# A nanobody interface on an LpdD-like protein

The surface covered by this nanobody is a patch where strands, helices and loops meet on an LpdD-like chaperone-like domain-containing protein from Paenibacillus. All structures and binding effects described here are computed, and none is measured.

Target sequence: MFEQTILPCAGHQIMFSMVSQGEDLCVTIAGGEKPHIGAVALAQVRPSLADPSQFSASVSVLTLLGHKEDEIAKHVAHKLAVATRGNVVVSCGVHIDDATVAQLIEIDQVIRSWCDTFIDKLSS

Starting nanobody: QVQLQESGGGLVQAGGSLRLSCAASGNSRIILDMGWYRQAPGKEREFVAAISVLGSTEYADSVKGRFTISRDNAKNTVYLQMNSLKPEDTAVYYCASGSGRYWGQGTQVTVSS

Here is the predicted structure of the unmutated complex.
Amino acid sequence: MFEQTILPCAGHQIMFSMVSQGEDLCVTIAGGEKPHIGAVALAQVRPSLADPSQFSASVSVLTLLGHKEDEIAKHVAHKLAVATRGNVVVSCGVHIDDATVAQLIEIDQVIRSWCDTFIDKLSS
Amino acid sequence: QVQLQESGGGLVQAGGSLRLSCAASGNSRIILDMGWYRQAPGKEREFVAAISVLGSTEYADSVKGRFTISRDNAKNTVYLQMNSLKPEDTAVYYCASGSGRYWGQGTQVTVSS
């Protein structure tokens, strides 16, 4: 199944696309002036080491040259893998030339807010 | 670790309606996609309808406009509303995960003329 959401962000748009791959999830987060692949994160769900009754994930991240999407890609992959209790891959590339600090903060907040909204829908 | 249980099958006259339910239980994994399949005697199992966790739907051409799939994530339950039933809809209806890893036992639907 394919799902897509477009949100306004920093004077531009971010497109969130999701494809189920069996019980696993493929996510793309692309937008700004130059949508691209900046980072790819793969999360594998596992029992938490600190509390085996809880879930965590092991995340591997690939970062393309000069891009900083690695932390947000890792964050989203980890959170979705824990929430779905399945494997998740996230490709993230949101770019604005000469982005202001306020624009970078808004990009981060919109992506995190989208992630939390998706997780809330898993139980509603 | 996930168990799927169908209900709501039975005998109905042509032109009638039935509502099937599929409840998912277990705690190992969220099922992102859920669907319905059917198998008539002597035929291969065929796709009927599917729904994503966010509510996107797909239908086989043979049931479009007559069947509606829906989902209640809080109850972990998927529904198939079957309207304008035809004798050709007679089959065992199976609930399944999108991966095909988890299947229900099936519920019989019989449409009499």
């Amino acid at each position: 199944m394919f799902e897509q959401t477009i949100l306004p962000c920093a004077g531009h748009q971010i497109m969130f696309s999701m494809v189920s791959q069996g019980e696993d999830l493929c996510v793309t987060i692309a937008g700004g002036e130059k949508p691209h692949i900046g980072a790819v994160a793969l999360a594998q769900v596992r029992p938490s080491l600190a509390d085996p009754s809880q879930f965590s994930a092991s995340v591997s991240v690939l970062t393309l040259l000069g891009h900083k999407e690695d932390e947000i890609a890792k964050h989203v992959a980890h959170k979705l893998a824990v929430a779905t209790r399945g494997n998740v891959v996230v490709s993230c590339g949101v770019h604005i030339d000469d982005a202001t600090v306020a624009q970078l903060i808004e990009i981060d907040q919109v992506i995190r807010s989208w992630c939390d909204t998706f997780i809330d829908k898993l139980s509603s | 670790q996930v168990q799927l249980q169908e209900s709501g099958g039975g005998l109905v006259q042509a032109g009638g309606s039935l509502r099937l339910s599929c409840a998912a239980s277990g705690n190992s994994r969220i099922i992102l996609d859920m669907g319905w399949y059917r198998q008539a005697p002597g035929k291969e199992r065929e796709f009927v309808a599917a729904i994503s966790v966010l509510g996107s739907t797909e239908y086989a051409d043979s049931v479009k406009g007559r069947f509606t799939i829906s989902r209640d994530n809080a109850k972990n339950t998927v529904y198939l509303q079957m309207n304008s039933l035809k004798p050709e809809d007679t089959a065992v209806y199976y609930c399944a995960s999108g991966s095909g890893r988890y299947w229900g036992q099936g519920t019989q639907v019989t449409v009499s003329s």

Numbering is sequential along each chain, without antibody conventions. Initially, the binder's CDR1 loop lies against target Ser20, Leu25, Thr84 and Arg85. CDR2 covers target Met1, Glu3, Met18 and the helix bearing Phe118, Lys121 and Leu122, while CDR3 meets target Gly22 and Glu23.

Every substitution is in the binder. Each variant is compared with the parent sequence, the best design up to that point.

## CDR1 and CDR2 near the target's amino terminus

What does V53L/E58W do to the starting design?

Result: The predicted effect is negative. Binder Val53 originally rests against target Phe118 and Leu122, and Glu58 against target Met1. Both CDR2 replacements are larger and may crowd these surfaces, but the variant cannot be placed reliably enough to tell.

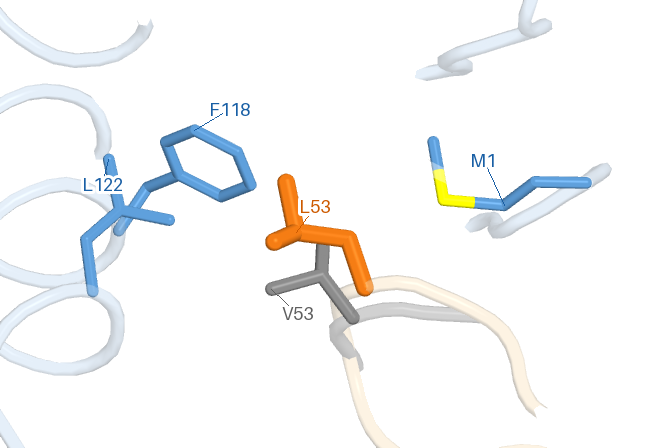
V53L is shown with target Met1, Phe118 and Leu122, with the old side chain gray, the new one orange and target residues blue. Throughout, dashed lines are the polar contacts of just the one model drawn; some don't hold up in repeat predictions, and the text doesn't count them.

How does S28G/D33E, in CDR1, compare?

Result: It comes out ahead in the prediction and becomes the parent sequence. Position 28 only grazes target Arg85 either way. Binder Glu33 gives up the hydrogen bonds Asp33 makes to target Ser20 and the Met1 backbone, and CDR2 sheds some packing. Meanwhile, binder Leu32 reaches target Met1, and framework Asn73 reaches target Ser123. The contacts offer no clear explanation for the gain.

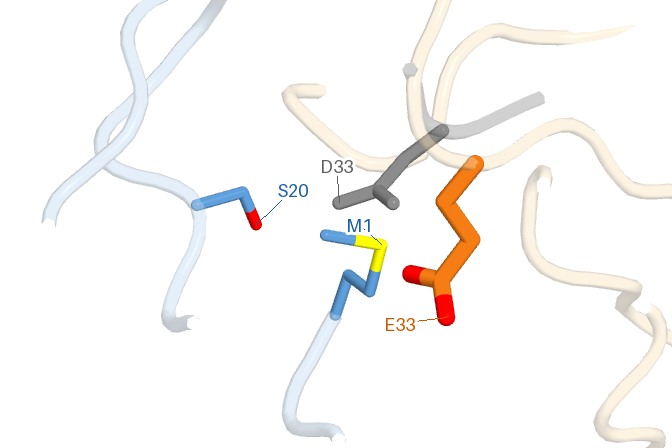
D33E is shown beside target Met1 and Ser20.

What follows from E33G/S52T?

Result: The modelled interaction gets much weaker, and no dependable pose emerges. In the parent, Glu33 merely brushes target Met1, while Ser52 lies against Met1 and hydrogen-bonds to target Glu3. Threonine's extra methyl could disturb that fit, or glycine could loosen CDR1.

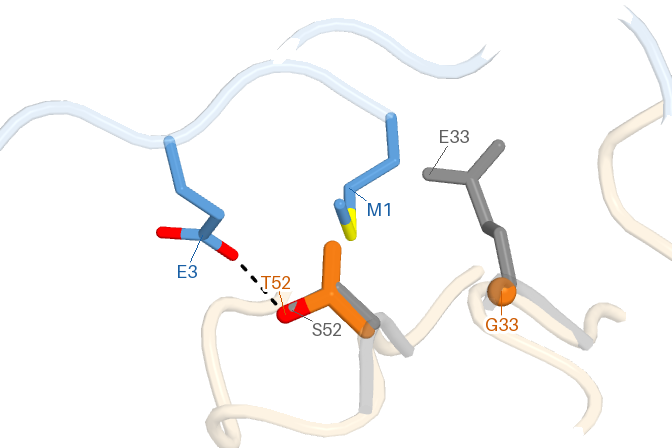
S52T and E33G appear with target Met1 and Glu3.

## The flanks at target Arg85 and Phe118

How does the binder respond to R29S/I31R?

Result: This variant is inferior by the score. Binder Arg29 lies along target Glu23 and hydrogen-bonds to the Arg85 backbone, whereas Ser29 touches both without that bond. Ile31's faint contact with Glu23 disappears with Arg31, so the relocated positive charge finds no steady partner. Binder Leu32 and Tyr102 also lose contact with target Met1 and Glu23, respectively.

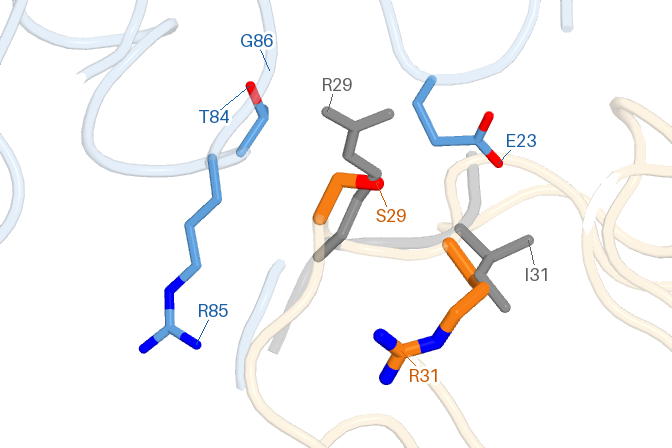
R29S and I31R are drawn near target Glu23, Thr84 and Arg85.

What is the effect of G28V/L54F?

Result: A weaker binder is expected. Binder Val28 gains a backbone hydrogen bond to target Arg85. In CDR2, Phe54 keeps leucine's contacts with target Glu3 and Phe118 and adds Met1 and Met18, but leaves Lys121. The ring may suit this site less well, or CDR1 may favor glycine's flexibility.

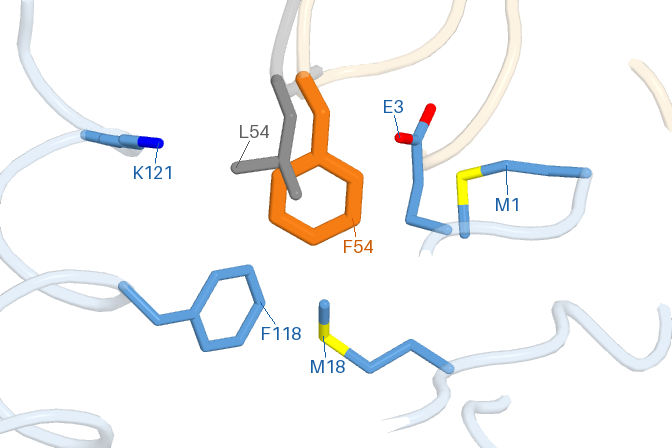
L54F is shown among target Met1, Glu3, Met18, Phe118 and Lys121.

Where does L32E/S56R stand against the parent sequence?

Result: It falls far behind in the prediction, with no trustworthy pose. Binder Leu32 nestles against target Met1, Ser20 and Leu25, a largely nonpolar site where burying glutamate is probably costly. Ser56 hydrogen-bonds to target Glu3, and arginine may be too long for that role despite its complementary charge.

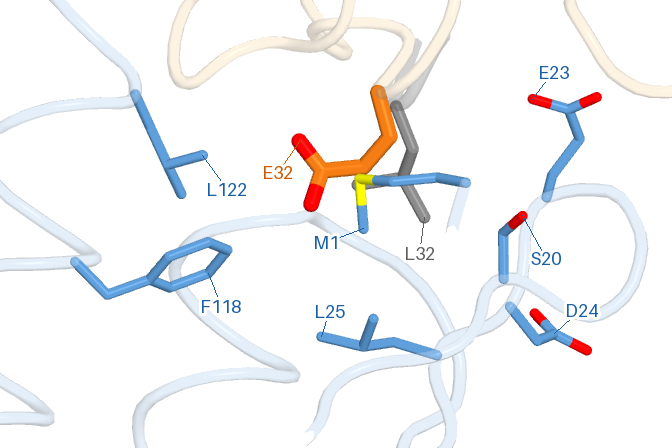
L32E, laid onto the parent's pose, is drawn with target Met1, Ser20, Glu23, Asp24 and Leu25.

## CDR3 at target Glu23 and the neighboring loops

What happens with G28V/R101D?

Result: The modelled interaction weakens. Binder Val28 again forms a backbone hydrogen bond to target Arg85, while Arg29 loses its own. In CDR3, Arg101 hardly meets target Glu23, but Asp101 puts a negative charge close to it. Repulsion is plausible, although valine may share the blame.

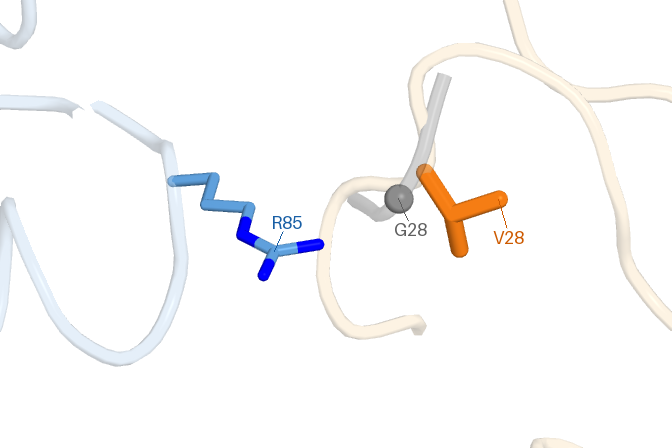
G28V is shown next to target Arg85.

How does L54K/R101K fare?

Result: The predicted effect is strongly negative, and the binder's placement becomes uncertain. R101K preserves the charge at a position with little contact. L54K is the likelier cause, since it introduces a charge where leucine meets target Phe118 and Lys121, even though acidic Glu3 is also nearby.

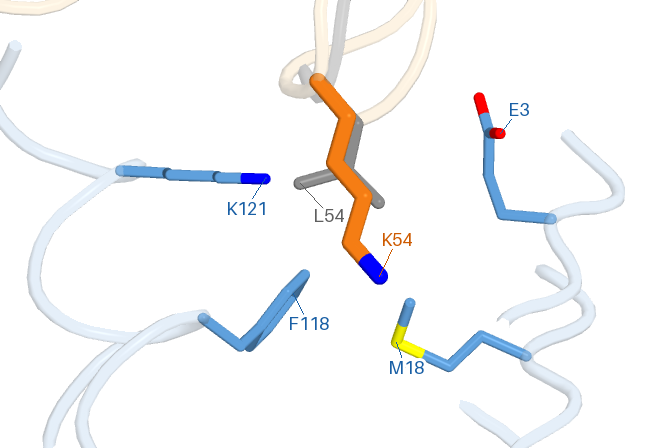
L54K, superimposed on the parent's pose, appears with target Glu3, Met18, Phe118 and Lys121.

What does L32F/R101L change?

Result: It is expected to be a stronger binder and becomes the parent sequence. Binder Phe32 retains target Met1, Ser20 and Leu25 and also reaches Thr84, suggesting a better-filled site. Leu101 settles against target Glu23, whose side chain offers nonpolar carbons as well as charge. Glu23 loses its hydrogen bond to binder Ser99 but gains one to Tyr102 and a salt bridge to Arg29. Neither substitution can be credited alone.

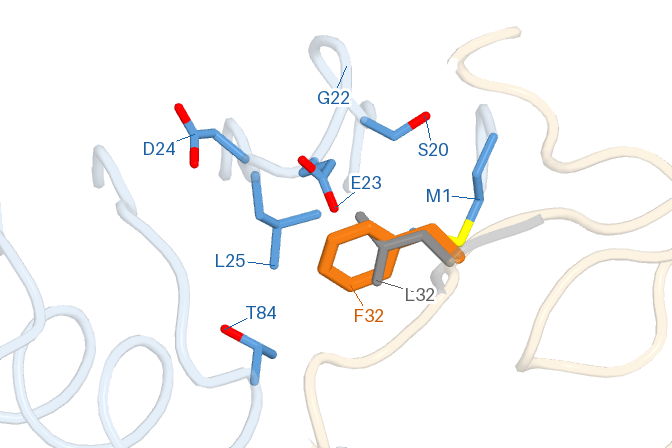
L32F is shown with target Met1, Ser20, Glu23, Leu25 and Thr84.

What comes of L54Y/L101F?

Result: By the score, this variant is far inferior. Binder Tyr54 meets the same target residues as Leu54 does in this parent: Glu3, Met18, Phe118 and Lys121. Phe101, however, loses leucine's steady contact with target Glu23. Binder Asn27, Asn73 and Ser99 also lose contacts, hinting that the bulkier rings shift the fit.

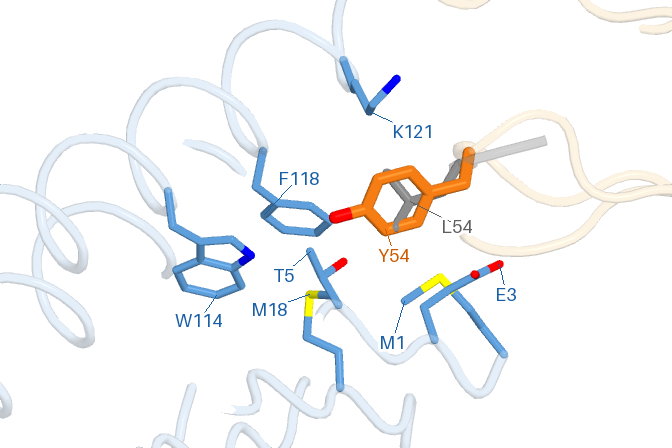
L54Y is drawn among target Glu3, Met18, Trp114, Phe118 and Lys121.

How does G28V/L54F behave now that the parent carries Phe32 and Leu101?

Result: It comes out far behind in the prediction. Binder Val28 now only skims target Arg85, and Phe54 trades target Met18 for Met1. Binder Asn27 loses its backbone hydrogen bond to Arg85, and Asn73 leaves target Leu122. Those same losses accompany Tyr54, so a ring here may displace the binder.

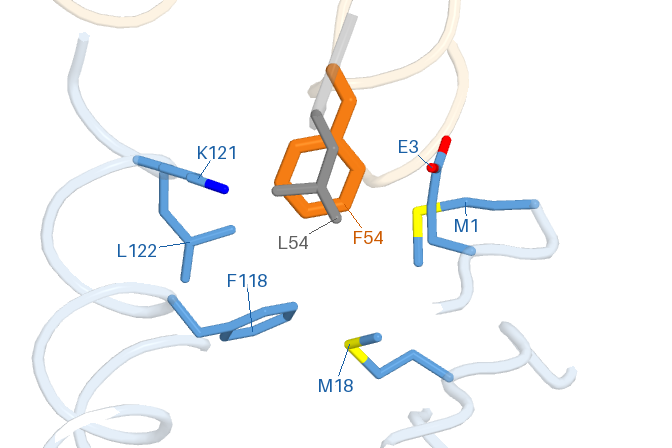
L54F appears with target Met1, Glu3, Met18, Phe118, Lys121 and Leu122.

## Around target Glu23, Asp24 and Thr84

What does R29S/Y102M do?

Result: Its predicted effect is negative. Binder Ser29 keeps a hydrogen bond to the target's Arg85 backbone but cannot reproduce arginine's salt bridges to Glu23 and Asp24. Met102 lacks tyrosine's hydroxyl and scarcely reaches Glu23, and binder Leu101 loses that contact too. Reduced engagement of this acidic patch probably explains the decline.

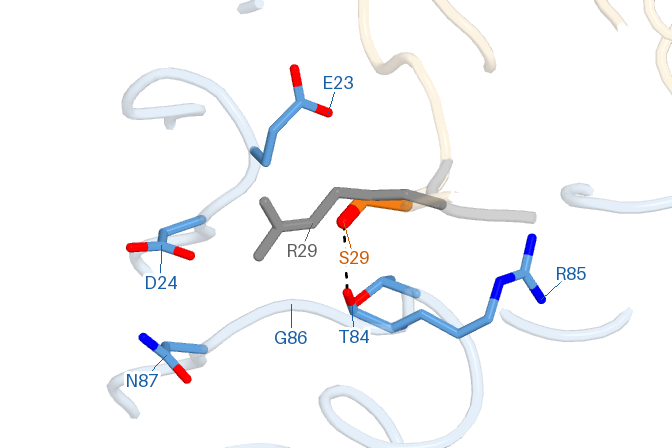
R29S is shown near target Glu23, Asp24, Thr84 and Arg85.

How does R29K/S99Q compare?

Result: The modelled interaction is essentially unchanged, and the parent sequence stays. Binder Lys29 lies against target Glu23 and Arg85 and keeps the hydrogen bond to the Arg85 backbone, without the salt bridges. Gln99 replaces serine's packing against target Gly22 with a hydrogen bond to its backbone. That gain may offset a loss, or a long, positive side chain may be enough at position 29.

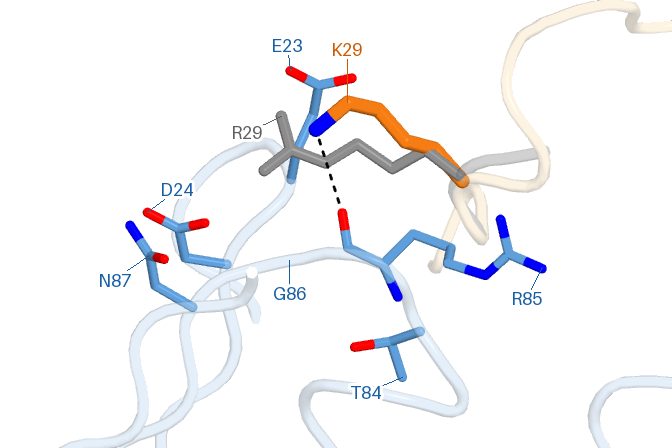
R29K is drawn beside target Glu23, Asp24, Thr84 and Arg85.

What is the outcome of I30T/E58R?

Result: The variant is superior by the score and becomes the parent sequence. Binder Thr30 preserves the packing and backbone-to-backbone hydrogen bond with target Thr84, while giving up Leu122. Binder Arg29 adds a hydrogen bond to the target's Glu23 backbone. Neither Glu58 nor Arg58 steadily touches the target. The charge reversal might complement this acidic surface from a distance, but the contacts leave the cause unsettled.

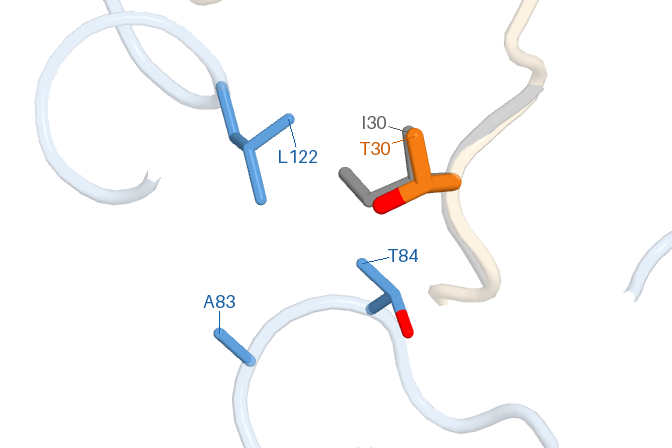
I30T is shown with target Ala83, Thr84 and Leu122.

What happens with R29E/L101F?

Result: A much weaker binder is expected. Binder Glu29 loses arginine's salt bridges and its hydrogen bonds to the target backbone, and places like charge beside target Glu23. Phe101 again fails to maintain leucine's contact with Glu23. Both changes probably work against the fit at this residue.

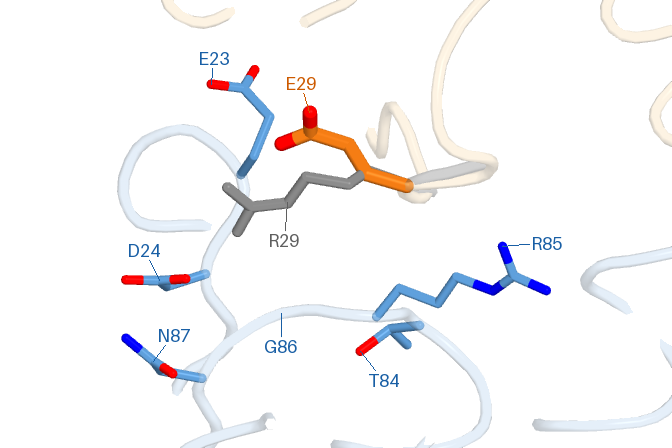
R29E appears near target Glu23, Asp24, Thr84 and Arg85.

How does R29V/L54I fare?

Result: The modelled interaction gets far weaker. Binder Val29 still touches target Glu23 but makes none of arginine's polar bonds. Ile54 retains target Glu3, Phe118 and Lys121 but misses Met18, perhaps because it branches closer to the backbone. New contacts from binder Thr30 and Val53 apparently do not compensate, and Leu101 slips off Glu23.

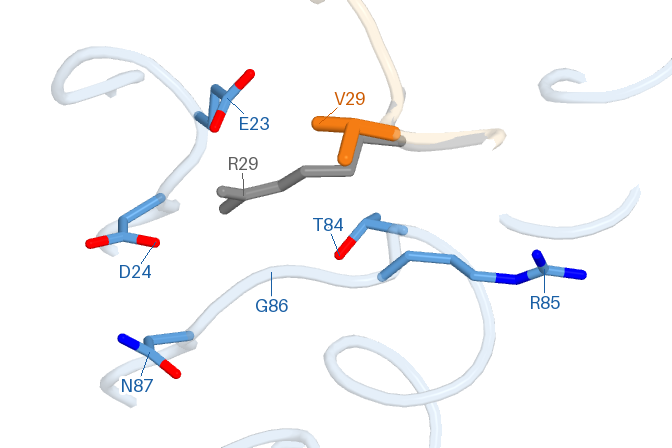
R29V is drawn with target Glu23, Asp24, Thr84 and Arg85.

## The whole interface

The best design carries S28G/I30T/L32F/D33E/E58R/R101L. It comes out far ahead of the starting nanobody in the prediction, with a confidently modelled interface.

Final sequence: QVQLQESGGGLVQAGGSLRLSCAASGNGRTIFEMGWYRQAPGKEREFVAAISVLGSTRYADSVKGRFTISRDNAKNTVYLQMNSLKPEDTAVYYCASGSGLYWGQGTQVTVSS

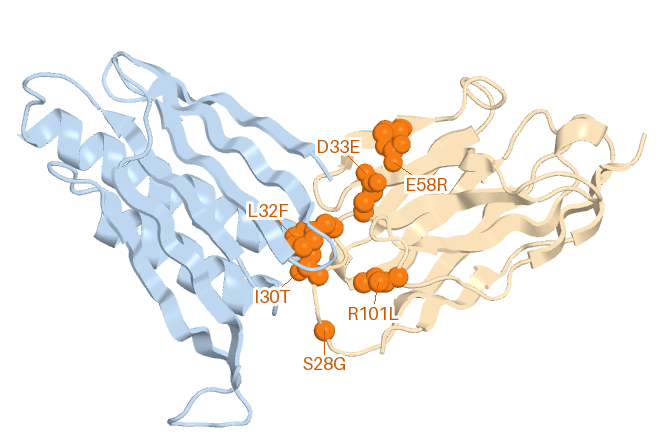
The final complex shows the target in pale blue and the binder in pale orange, with side chains that differ from the start as orange spheres.

Because the substitutions come in pairs, preferences at single positions remain inferences. Around target Glu23 and Asp24, the predictions favor a long, positive side chain at binder position 29: arginine, or possibly lysine. They also favor Leu101 for packing and Tyr102 for hydrogen bonding to Glu23.

The nonpolar contacts favor Phe32 against target Met1, Leu25 and Thr84, with Leu54 against target Met18 and Phe118 and Val53 against Leu122. Small hydroxyl side chains at binder positions 52 and 56 suit target Glu3. Binder Thr30 holds target Thr84 through its backbone, and framework Asn73 bonds to the target's Lys121 backbone.

The predictions argue against acidic residues at binder positions 29, 32 and 101, short side chains at 29, valine at 28 and phenylalanine at 101. At position 54, they favor keeping leucine over an aromatic ring, lysine or even isoleucine.